# Refining a nanobody against a beta-hydroxyacyl-ACP dehydratase

The target is a beta-hydroxyacyl-ACP dehydratase from Cytophagales, an enzyme of bacterial fatty acid synthesis. The site combines its N-terminal segment, which includes a short helix, with a later helix and the long loop that follows. Together they offer charged side chains, hydrophobic patches and exposed backbone.

Target sequence: MLTTTALPHPAELLPHRHPMLLLDTIQTYTPGESVTAATFVHPETIFFEGHFPGEPILPGVILVEMMFQTCGLFGRLEGLQNAQAGEVRQIKSGRAIKIDTLTFNEPVLPNDHLLITAVFSHKLLNFSVFNARVDIAGRGRTAARGTVTVLINP

Starting nanobody (VHH) sequence: QVQLVESGGGLVQPGGSLRLSCVASGFTYDPDVIYFMGWFRQAPGKEREGLSRILLSSSGFTSYSDSVKGRFTISRDNAKNTVYLQMNSLKPEDTAVYYCARGSQRRDSFDESYYWGQGTQVTVSS

The two are predicted to dock like this:
């Protein structure tokens, strides 16, 4: 079956590397609409050091970075999906420039399995706006959500 | 020296099938670069249209334009440095010169660069 596409590993698409490559796999990609990535929260990750002694909780800023990287995956996949592109263009790397309406609903703990979803909302000039969320798959709970604005293709 | 050589074009009746091949040679590898190959076509008097891409990394991720999705399939044979376009259910509007291209994009940039083949004619006519 050659019509079924294996989704790329995040390292194939993103410039991030260990320890800042936070996403393990791309689970689903719906062109023009959304992408969902997954990651396992290893109990040995450096992000638990000091946060907090005796009570390991993944810092909220790491969840935000996971959302940013997931938006970046969407942007890269959309570029690759656009089979009509054939011209060299001068463009900047995409970067998140803000997050709005950020809420943290549940703590993320060692051994949690996370799903990070970025849903494309709209484009304004060179900015793409996403509704992003982090879900804890094994517990059926949402850990965080927010609205991310990314500068792409200026 | 970089070369892309297409083959497999020709004349076919509507509803028929063709398989295009593109052999790539002379390319180097940079671990900081995303490499892909793709198929494009250009009918007389029209703009060049991208049809399909395949990522050359381990995943082999593919994409298709809406005009060919479900009818055309891109694939690759890494041992032969070859990419294929299987074209089924061909229509008169698929008549065009078909070009193979090899593209690259650095992971820290969205700039794309392409090397192009010479093209192969596909004519769909009763």
């Amino acid at each position: 079956m050659l019509t079924t596409t294996a989704l790329p590993h995040p390292a194939e698409l993103l410039p991030h590397r260990h320890p800042m490559l936070l996403l393990d796999t791309i689970q689903t990609y719906t062109p023009g609409e959304s992408v969902t990535a997954a990651t396992f929260v290893h109990p040995e990750t450096i992000f638990f050091e000091g946060h907090f002694p005796g009570e390991p909780i993944l810092p909220g800023v790491i969840l935000v970075e996971m959302m940013f990287q997931t938006c970046g995956l969407f942007g890269r996949l959309e570029g690759l999906q656009n089979a009509q592109a054939g011209e060299v263009r001068q463009i900047k790397s995409g970067r998140a420039i803000k997050i709005d309406t950020l809420t943290f609903n549940e703590p993320v703990l060692p051994n949690d399995h996370l799903l990070i979803t970025a849903v494309f909302s709209h484009k304004l000039l060179n900015f793409s706006v996403f509704n992003a969320r982090v879900d804890i798959a094994g517990r059926g709970r949402t850990a965080a959500r927010g609205t991310v604005t990314v500068l792409i293709n200026p | 020296q970089v070369q892309l050589v297409e083959s497999g074009g020709g004349l076919v009746q509507p509803g028929g099938s063709l398989r295009l091949s593109c052999v790539a040679s002379g390319f180097t590898y940079d671990p900081d670069v995303i490499y892909f190959m793709g198929w494009f076509r250009q009918a007389p008097g029209k703009e060049r249209e991208g049809l399909s891409r395949i990522l050359l990394s381990s995943s082999g991720f593919t994409s298709y334009s809406d005009s060919v999705k479900g009818r055309f399939t891109i694939s690759r044979d890494n041992a032969k440095n070859t990419v294929y376009l299987q074209m089924n259910s061909l229509k008169p509007e698929d008549t065009a010169v078909y070009y193979c291209a090899r593209g690259s994009q650095r992971r820290d940039s969205f700039d794309e660069s392409y090397y192009w083949g010479q093209g192969t004619q596909v004519t769909v006519s009763s």

All structures and binding outcomes here are computed predictions, and none comes from an experiment. Numbering runs sequentially along each chain and follows no antibody scheme. Target residues are labelled as such, and all others belong to the binder, whose variable loops are CDR1, CDR2 and CDR3. Each step mutates the running best and is compared with it.

## Step 1: Q105F

With Q105F in CDR3, predicted affinity decreases sharply. Q105 hydrogen-bonds to target R76, whereas the mutant cannot be placed reliably on the target. Phenylalanine has no amide oxygen to accept a bond from arginine, so lost polarity or added bulk may be responsible. The starting design remains the running best.

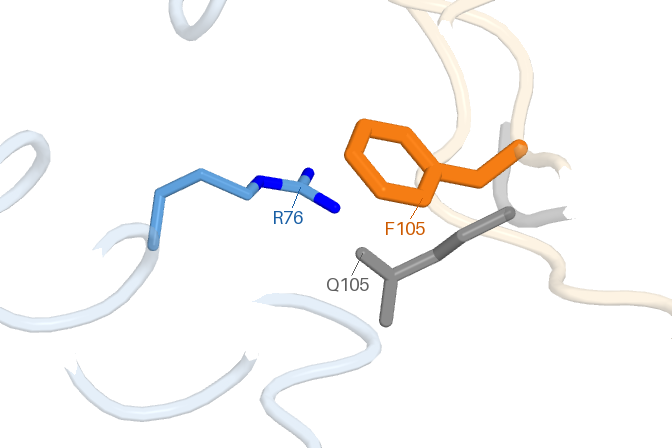
Q105F is shown beside target R76, with the old side chain gray, the new one orange and the target blue. These views use one predicted model apiece and draw its polar contacts as dashes; some don't hold up in repeat predictions, and the text doesn't count them.

## Step 2: R53F/E112Y/S113V

R53F/E112Y/S113V is predicted to destabilize the complex greatly and is discarded. R53 in CDR2 hydrogen-bonds to the backbone of target N82, while E112 and S113 in CDR3 only graze the long loop around target V88. No dependable binding mode emerges afterwards. Phenylalanine cannot replace arginine as a hydrogen-bond donor, but any of the three mutations could contribute.

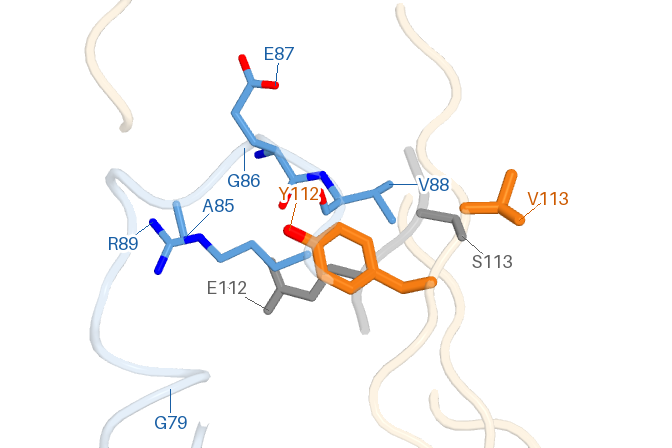
E112Y/S113V is laid onto the earlier design's pose, near target G79 and A85 to R89.

## Step 3: R107K

R107K in CDR3 increases predicted affinity. R107 hydrogen-bonds to the backbone of target A11 and E12 and rests against target P15, but lies near another positive charge, target R17. K107 keeps the bond to target A11 and its own backbone bond to target R76, and lies along target E12, L14 and P15. Elsewhere, D32 gains a salt bridge with target R17.

Lysine's smaller charged tip may fit this stretch more easily while still donating to a backbone carbonyl. The mutant becomes the running best.

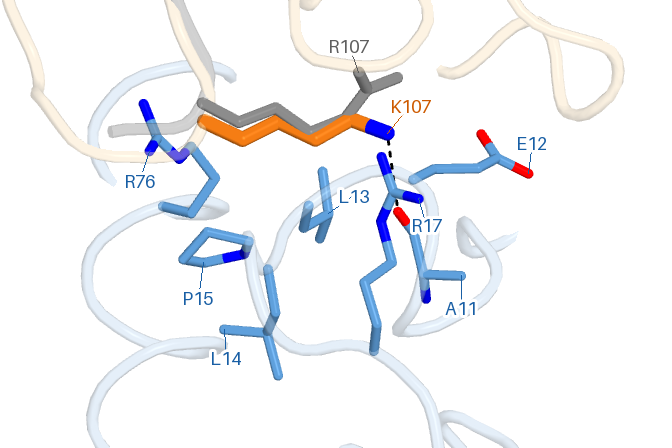
R107K is shown with target A11 to P15, R17 and R76.

## Step 4: R53Q/G60Y/D111L

R53Q/G60Y/D111L brings a large decrease in predicted affinity and is not kept. In the running best, R53 bonds to the backbone of target A85, and G60 in CDR2 has no lasting contact. D111 in CDR3 touches target Q90 and pairs backbone to backbone with target I91.

The mutant's placement is too uncertain to interpret. Glutamine may lack arginine's reach, or tyrosine may distort a turn that needs glycine, but the effects cannot be separated.

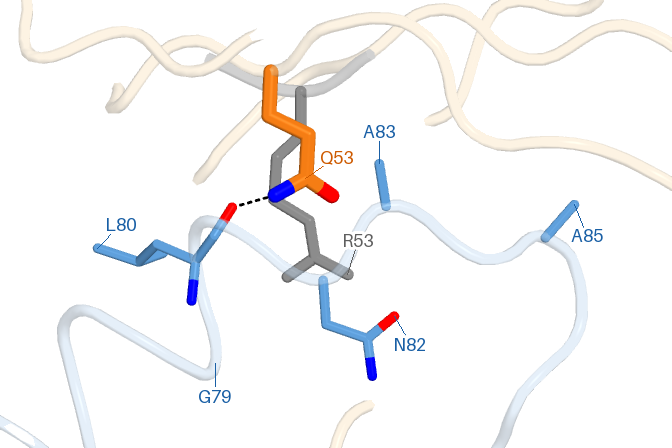
R53Q is shown with target G79, L80, N82, A83 and A85.

## Step 5: R53H/S59N/D111E

The combination R53H/S59N/D111E is predicted to destabilize the complex severely, so the running best stands. Besides altering R53 and D111 at the target's long loop, it replaces S59 in CDR2, which sits against target P8 and hydrogen-bonds to target E12. No trustworthy pose results. Each mutation stays polar but changes length or shape, which may matter because hydrogen bonds depend on geometry.

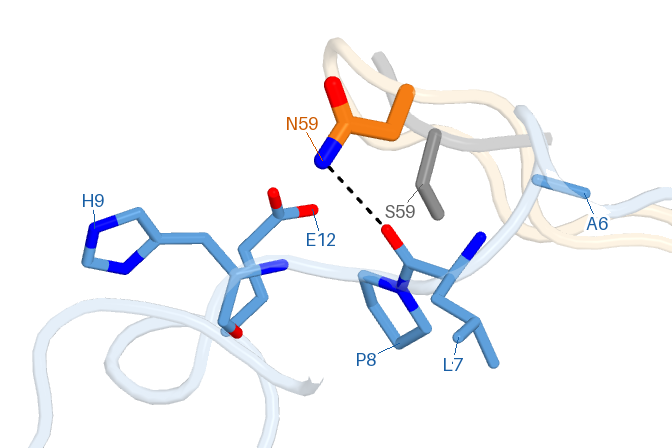
S59N is shown with target A6 to H9 and E12.

## Step 6: L55Q/K107E

After L55Q/K107E, predicted affinity decreases steeply, and the pair is dropped. L55 in CDR2 makes hydrophobic contact with target P8 and L80, and K107 donates a hydrogen bond to the backbone of target A11. The mutant finds no clear position.

Both mutations are plausible causes. Glutamine puts an amide on a nonpolar patch, and charged glutamate cannot donate to a carbonyl. Any attraction to nearby target R17 is not enough to rescue the pair.

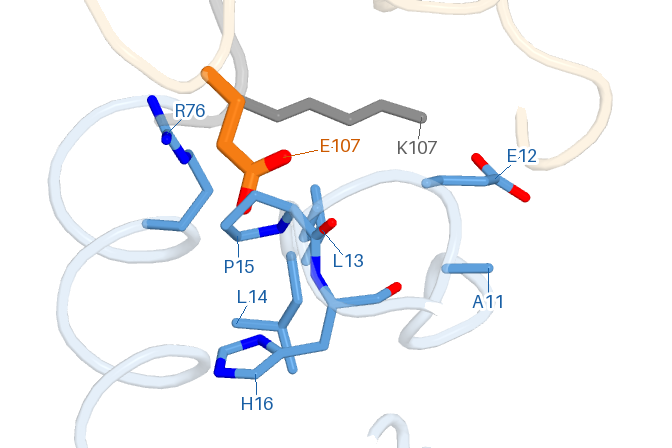
K107E is laid onto the earlier design's pose, beside target A11 to H16 and R76.

## Step 7: I34Q

I34Q in CDR1 is predicted to destabilize the complex strongly. I34 nestles against target L13 and R76, and with glutamine there the binding mode becomes uncertain. This lone mutation suggests that the position needs a nonpolar surface, which suits both leucine and the aliphatic stem of arginine. Isoleucine stays.

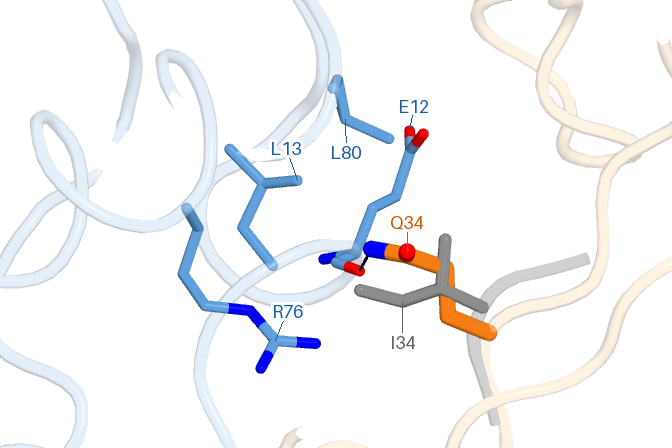
I34Q is shown with target E12, L13, R76 and L80.

## Step 8: K107L/F110W/D111G

K107L/F110W/D111G, all in CDR3, decreases predicted affinity and is set aside. L107 lies against target L13, L14 and P15 but lacks lysine's bond to target A11. F110 contacts target R76, I91 and S93, and the larger W110 also reaches target G75, G94 and I152. G111 gives up the contact with target Q90 and only brushes target I91.

S109 gains a bond to the backbone of target I91, but the D32 salt bridge disappears, as does the contact of I34 with target L13. The losses may outweigh tryptophan's wider reach, though no single mutation can be blamed.

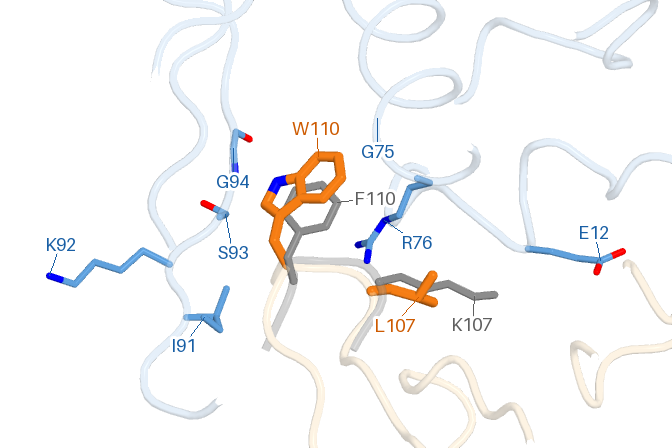
K107L/F110W is shown with target E12, G75, R76 and I91 to G94.

## Step 9: F36Y/S109G

F36Y/S109G is predicted to stabilize the complex and is carried forward. In CDR1, F36 only skims target L80, whereas Y36 settles against it. In CDR3, G109 retains the hydrogen bond to target R76, which uses the binder's backbone and so needs no side chain.

Over in CDR2, the S58 side chain and the S59 backbone pick up bonds to target E12. Closer aromatic packing or greater backbone freedom could underlie the gain, and the credit belongs to the pair.

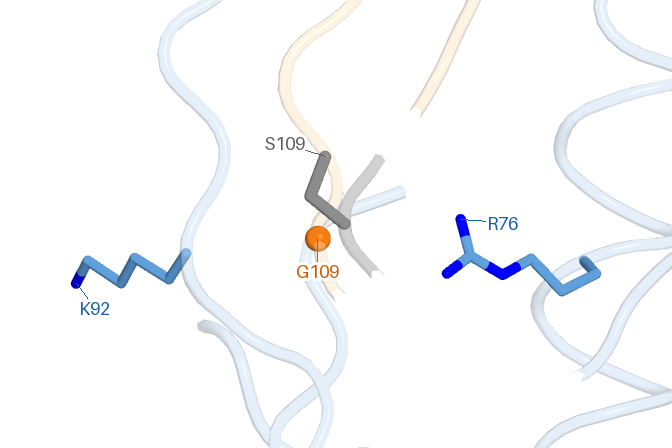
S109G is shown with target R76 and K92.

## Step 10: V33T/S104G

With V33T/S104G, predicted affinity decreases, leaving the running best unchanged. Neither position 33 in CDR1 nor position 104 in CDR3 holds a steady target contact, before or after. Yet Y36 leaves target L80, and G109 and F110 lose their hold on target R76, while Y114 gains contact with target V88. The effect is probably indirect, passed on through loop shape.

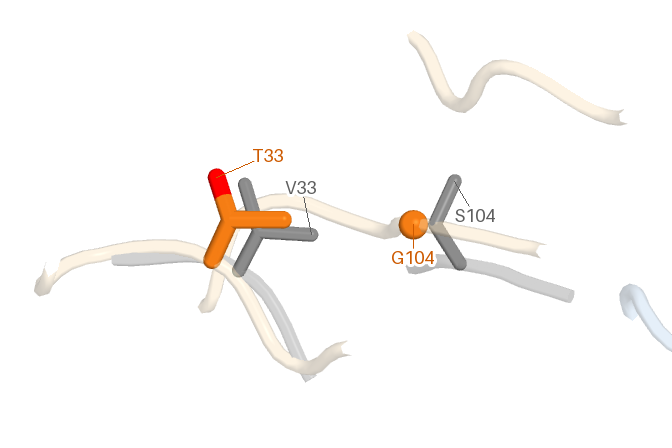
V33T/S104G is shown with no target residue near enough to draw.

## Step 11: S59I

S59I is predicted to destabilize the complex greatly. S59 sits against target P8 and bonds to target E12 through both its hydroxyl and its backbone. The isoleucine mutant has no reliable pose. It removes the hydroxyl and adds a branched group that may crowd CDR2 away from the glutamate, so serine is retained.

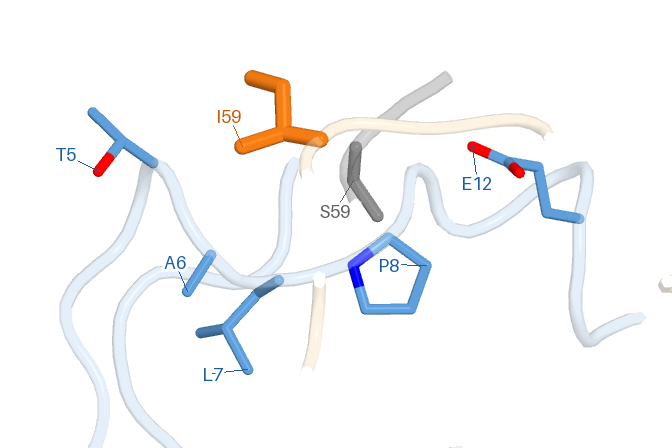
S59I is shown with target T5 to P8 and E12.

## Step 12: Y29F/Y35N/F110W

Y29F/Y35N/F110W leads to a decrease in predicted affinity and is not adopted. The binder's CDR1 positions 29 and 35 make no persistent contact in either form. F110 lies against target R76 and I91 to G94. W110 covers much the same patch, trading target G94 for target G75 and adding a backbone bond with target K92.

Meanwhile, D32 loses target R17 and S58 loses target E12. The same salt bridge vanishes in step 8, hinting that tryptophan displaces other contacts, although both variants carry further mutations.

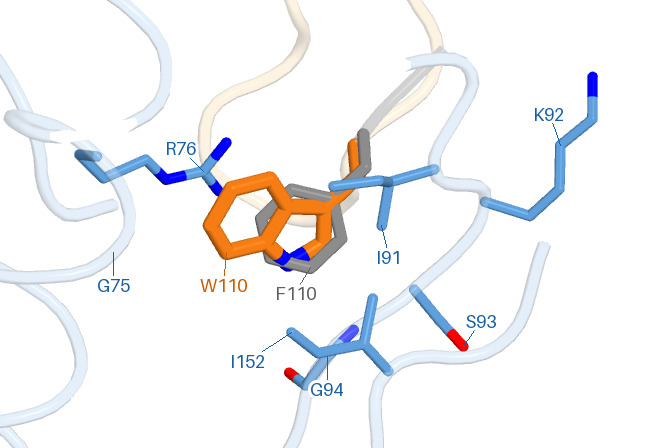
F110W is shown with target G75, R76, I91 to G94 and I152.

## Step 13: S59G/K107R/F110D

For S59G/K107R/F110D, predicted affinity decreases sharply, and the running best holds. G59 gives up target P8 and E12 for a backbone bond to target T4. R107 keeps lysine's contacts and adds a bond to the backbone of target E12. D110 hydrogen-bonds to target S93 but no longer covers target R76, I91 or G94.

The D32 salt bridge and the S58 bond also go, and framework F40 slides from target A85 to target E87 and V88. The weakened grip on target E12 and the missing aromatic ring are both possible causes.

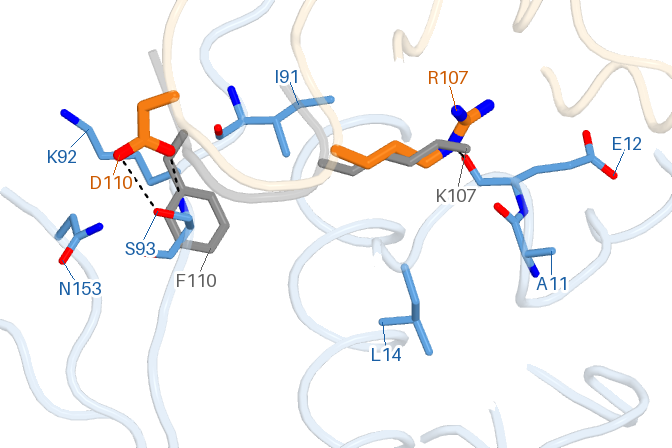
K107R/F110D is shown with target A11, E12, L14, I91 to S93 and N153.

## Step 14: S104G

On its own, S104G is predicted to destabilize the complex and is rejected. Neither residue steadily touches the target, but G109 and F110 again let go of target R76. F110 also leaves target I91, which Q105 now contacts.

This mutation could therefore account for the outcome of step 10. S104 may support the shape of CDR3 from outside the interface, a role that flexible glycine would fill poorly.

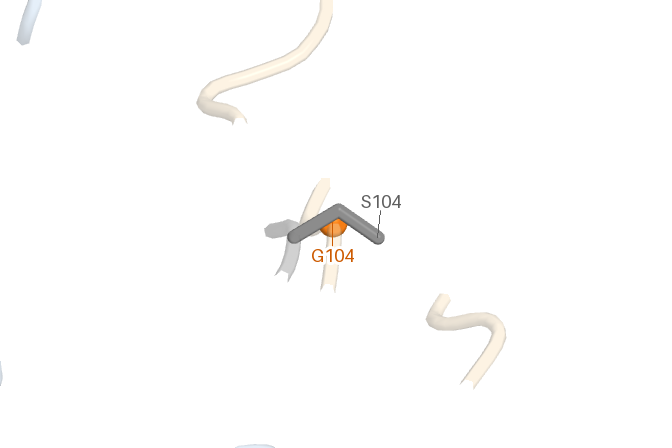
S104G is shown with no target residue within drawing distance.

## Step 15: V33T/Y35N/D111G

V33T/Y35N/D111G increases predicted affinity and becomes the running best. D111 by now only grazes target I91, V33 and Y35 have no stable contacts, and none of the replacements engages the target. Local contacts therefore do not explain the gain.

The pose shifts, however. I34 and Y36 reach target I91, and framework G50 pairs backbone to backbone with target A83. In exchange, D32 loses target R17, F40 loses target A85, and Q105 loses its bond to target R76. The three mutations may together permit a better overall seating.

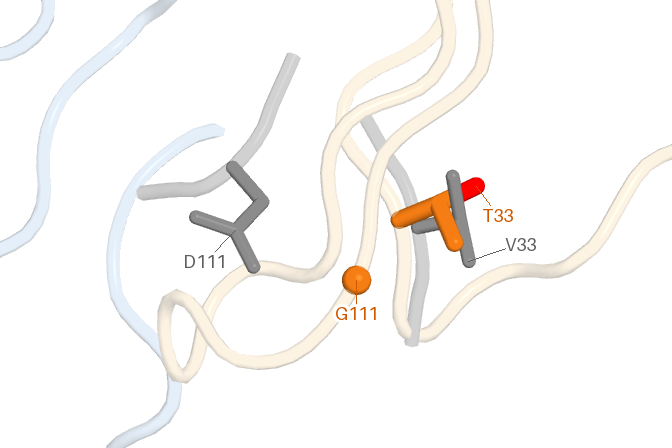
D111G and V33T are shown with the old binder laid onto the new pose and no target residue close enough to draw.

## Step 16: F61M/Q105W/K107R

F61M/Q105W/K107R is predicted to destabilize the complex severely and goes no further. F61 in CDR2 sits among target L7, P8, Y29, L77 and L80. Q105 rests against target I91, and K107 follows target A11 to P15. The mutant cannot be positioned with confidence.

Methionine may fill the hydrophobic patch less well than a ring, tryptophan repeats the aromatic bulk of step 1, and arginine reverses step 3. Their shares in the loss are unknown.

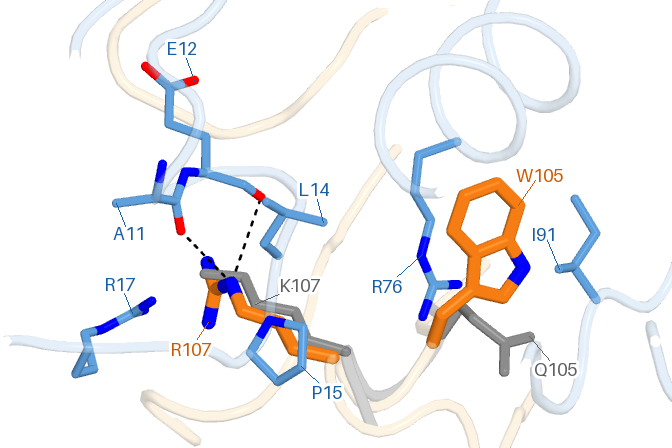
K107R/Q105W is shown with target A11, E12, L14, P15, R17, R76 and I91.

## Step 17: S59N

With S59N alone, predicted affinity decreases greatly, so serine stays. N59 still touches target P8 and bonds to the backbone of target L7, but it loses serine's bonds to target T4 and E12. S58 also releases target E12, and framework G50 and S52 lose their bonds to target A83 and N82. As with isoleucine and glycine, the likely problem is the absence of a small hydroxyl that fits beside the glutamate.

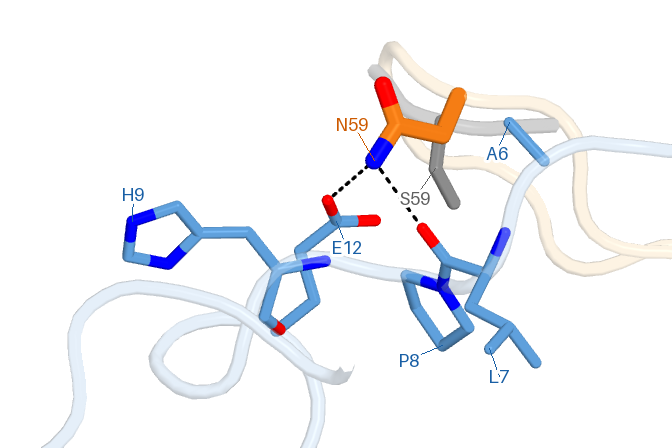
S59N is shown beside target A6, L7, P8, H9 and E12.

## Step 18: S57G

S57G in CDR2 is predicted to destabilize the complex strongly and is not kept. S57 touches and hydrogen-bonds to target E12, which G57 scarcely reaches. S58 loses its bond to the same residue, F61 parts from target Y29, and G50 from target A83. The neighbouring serines appear to cooperate, so that removing one hydroxyl unsettles a wider area.

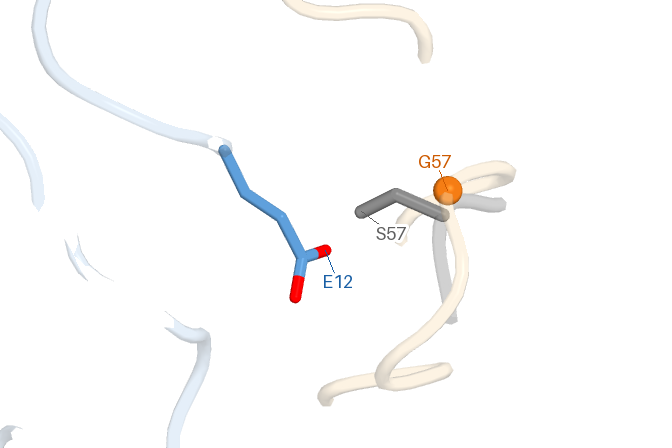
S57G is shown with target E12.

## The resulting design

The overall best is the design from step 15, with predicted affinity far above that of the start. It carries V33T/Y35N/F36Y/R107K/S109G/D111G, and its interface is modelled with confidence.

Final sequence: QVQLVESGGGLVQPGGSLRLSCVASGFTYDPDTINYMGWFRQAPGKEREGLSRILLSSSGFTSYSDSVKGRFTISRDNAKNTVYLQMNSLKPEDTAVYYCARGSQRKDGFGESYYWGQGTQVTVSS

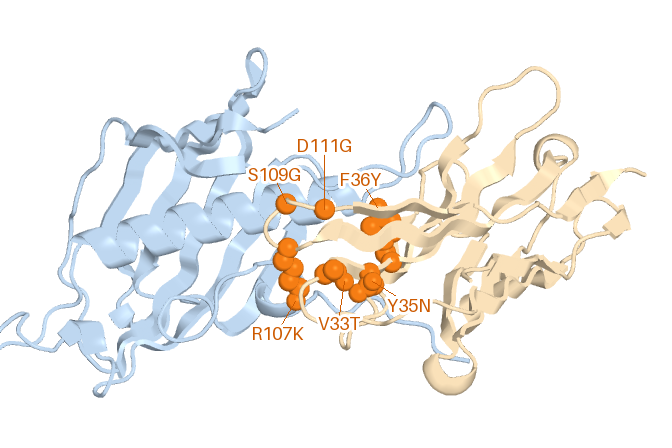
The whole final complex is shown with the target pale blue, the binder pale orange and the side chains that differ from the start as orange spheres.

## What this target wants from a binder

The predictions favor small hydroxyl side chains at S57, S58 and S59, gathered around target E12. Beside them they favor hydrophobic contact: L55 and F61 on the patch around target P8 and L80, I34 against target L13 and I91, and Y36 against target L80 and I91. Single mutations support S57, S59 and I34, while the case for the others rests on contacts or combined mutations.

In CDR3, the predictions prefer lysine to arginine at 107, glutamine to an aromatic ring at 105, and serine to glycine at 104. Variants replacing F110 or R53 all fare worse, though neither is tested alone and F110 is not among the final contacts. The target's long loop is held by R53, S63, E112, Y114 and W116, and by framework backbone at R48 and G50 to S52.

The changes to avoid, on these predictions, are replacing the serines at target E12, putting polar groups on the hydrophobic patches, and adding aromatic bulk at 105. Glycine has to be judged by position: it is part of favored combinations at 109 and 111, but decreases predicted affinity at 57 and 104.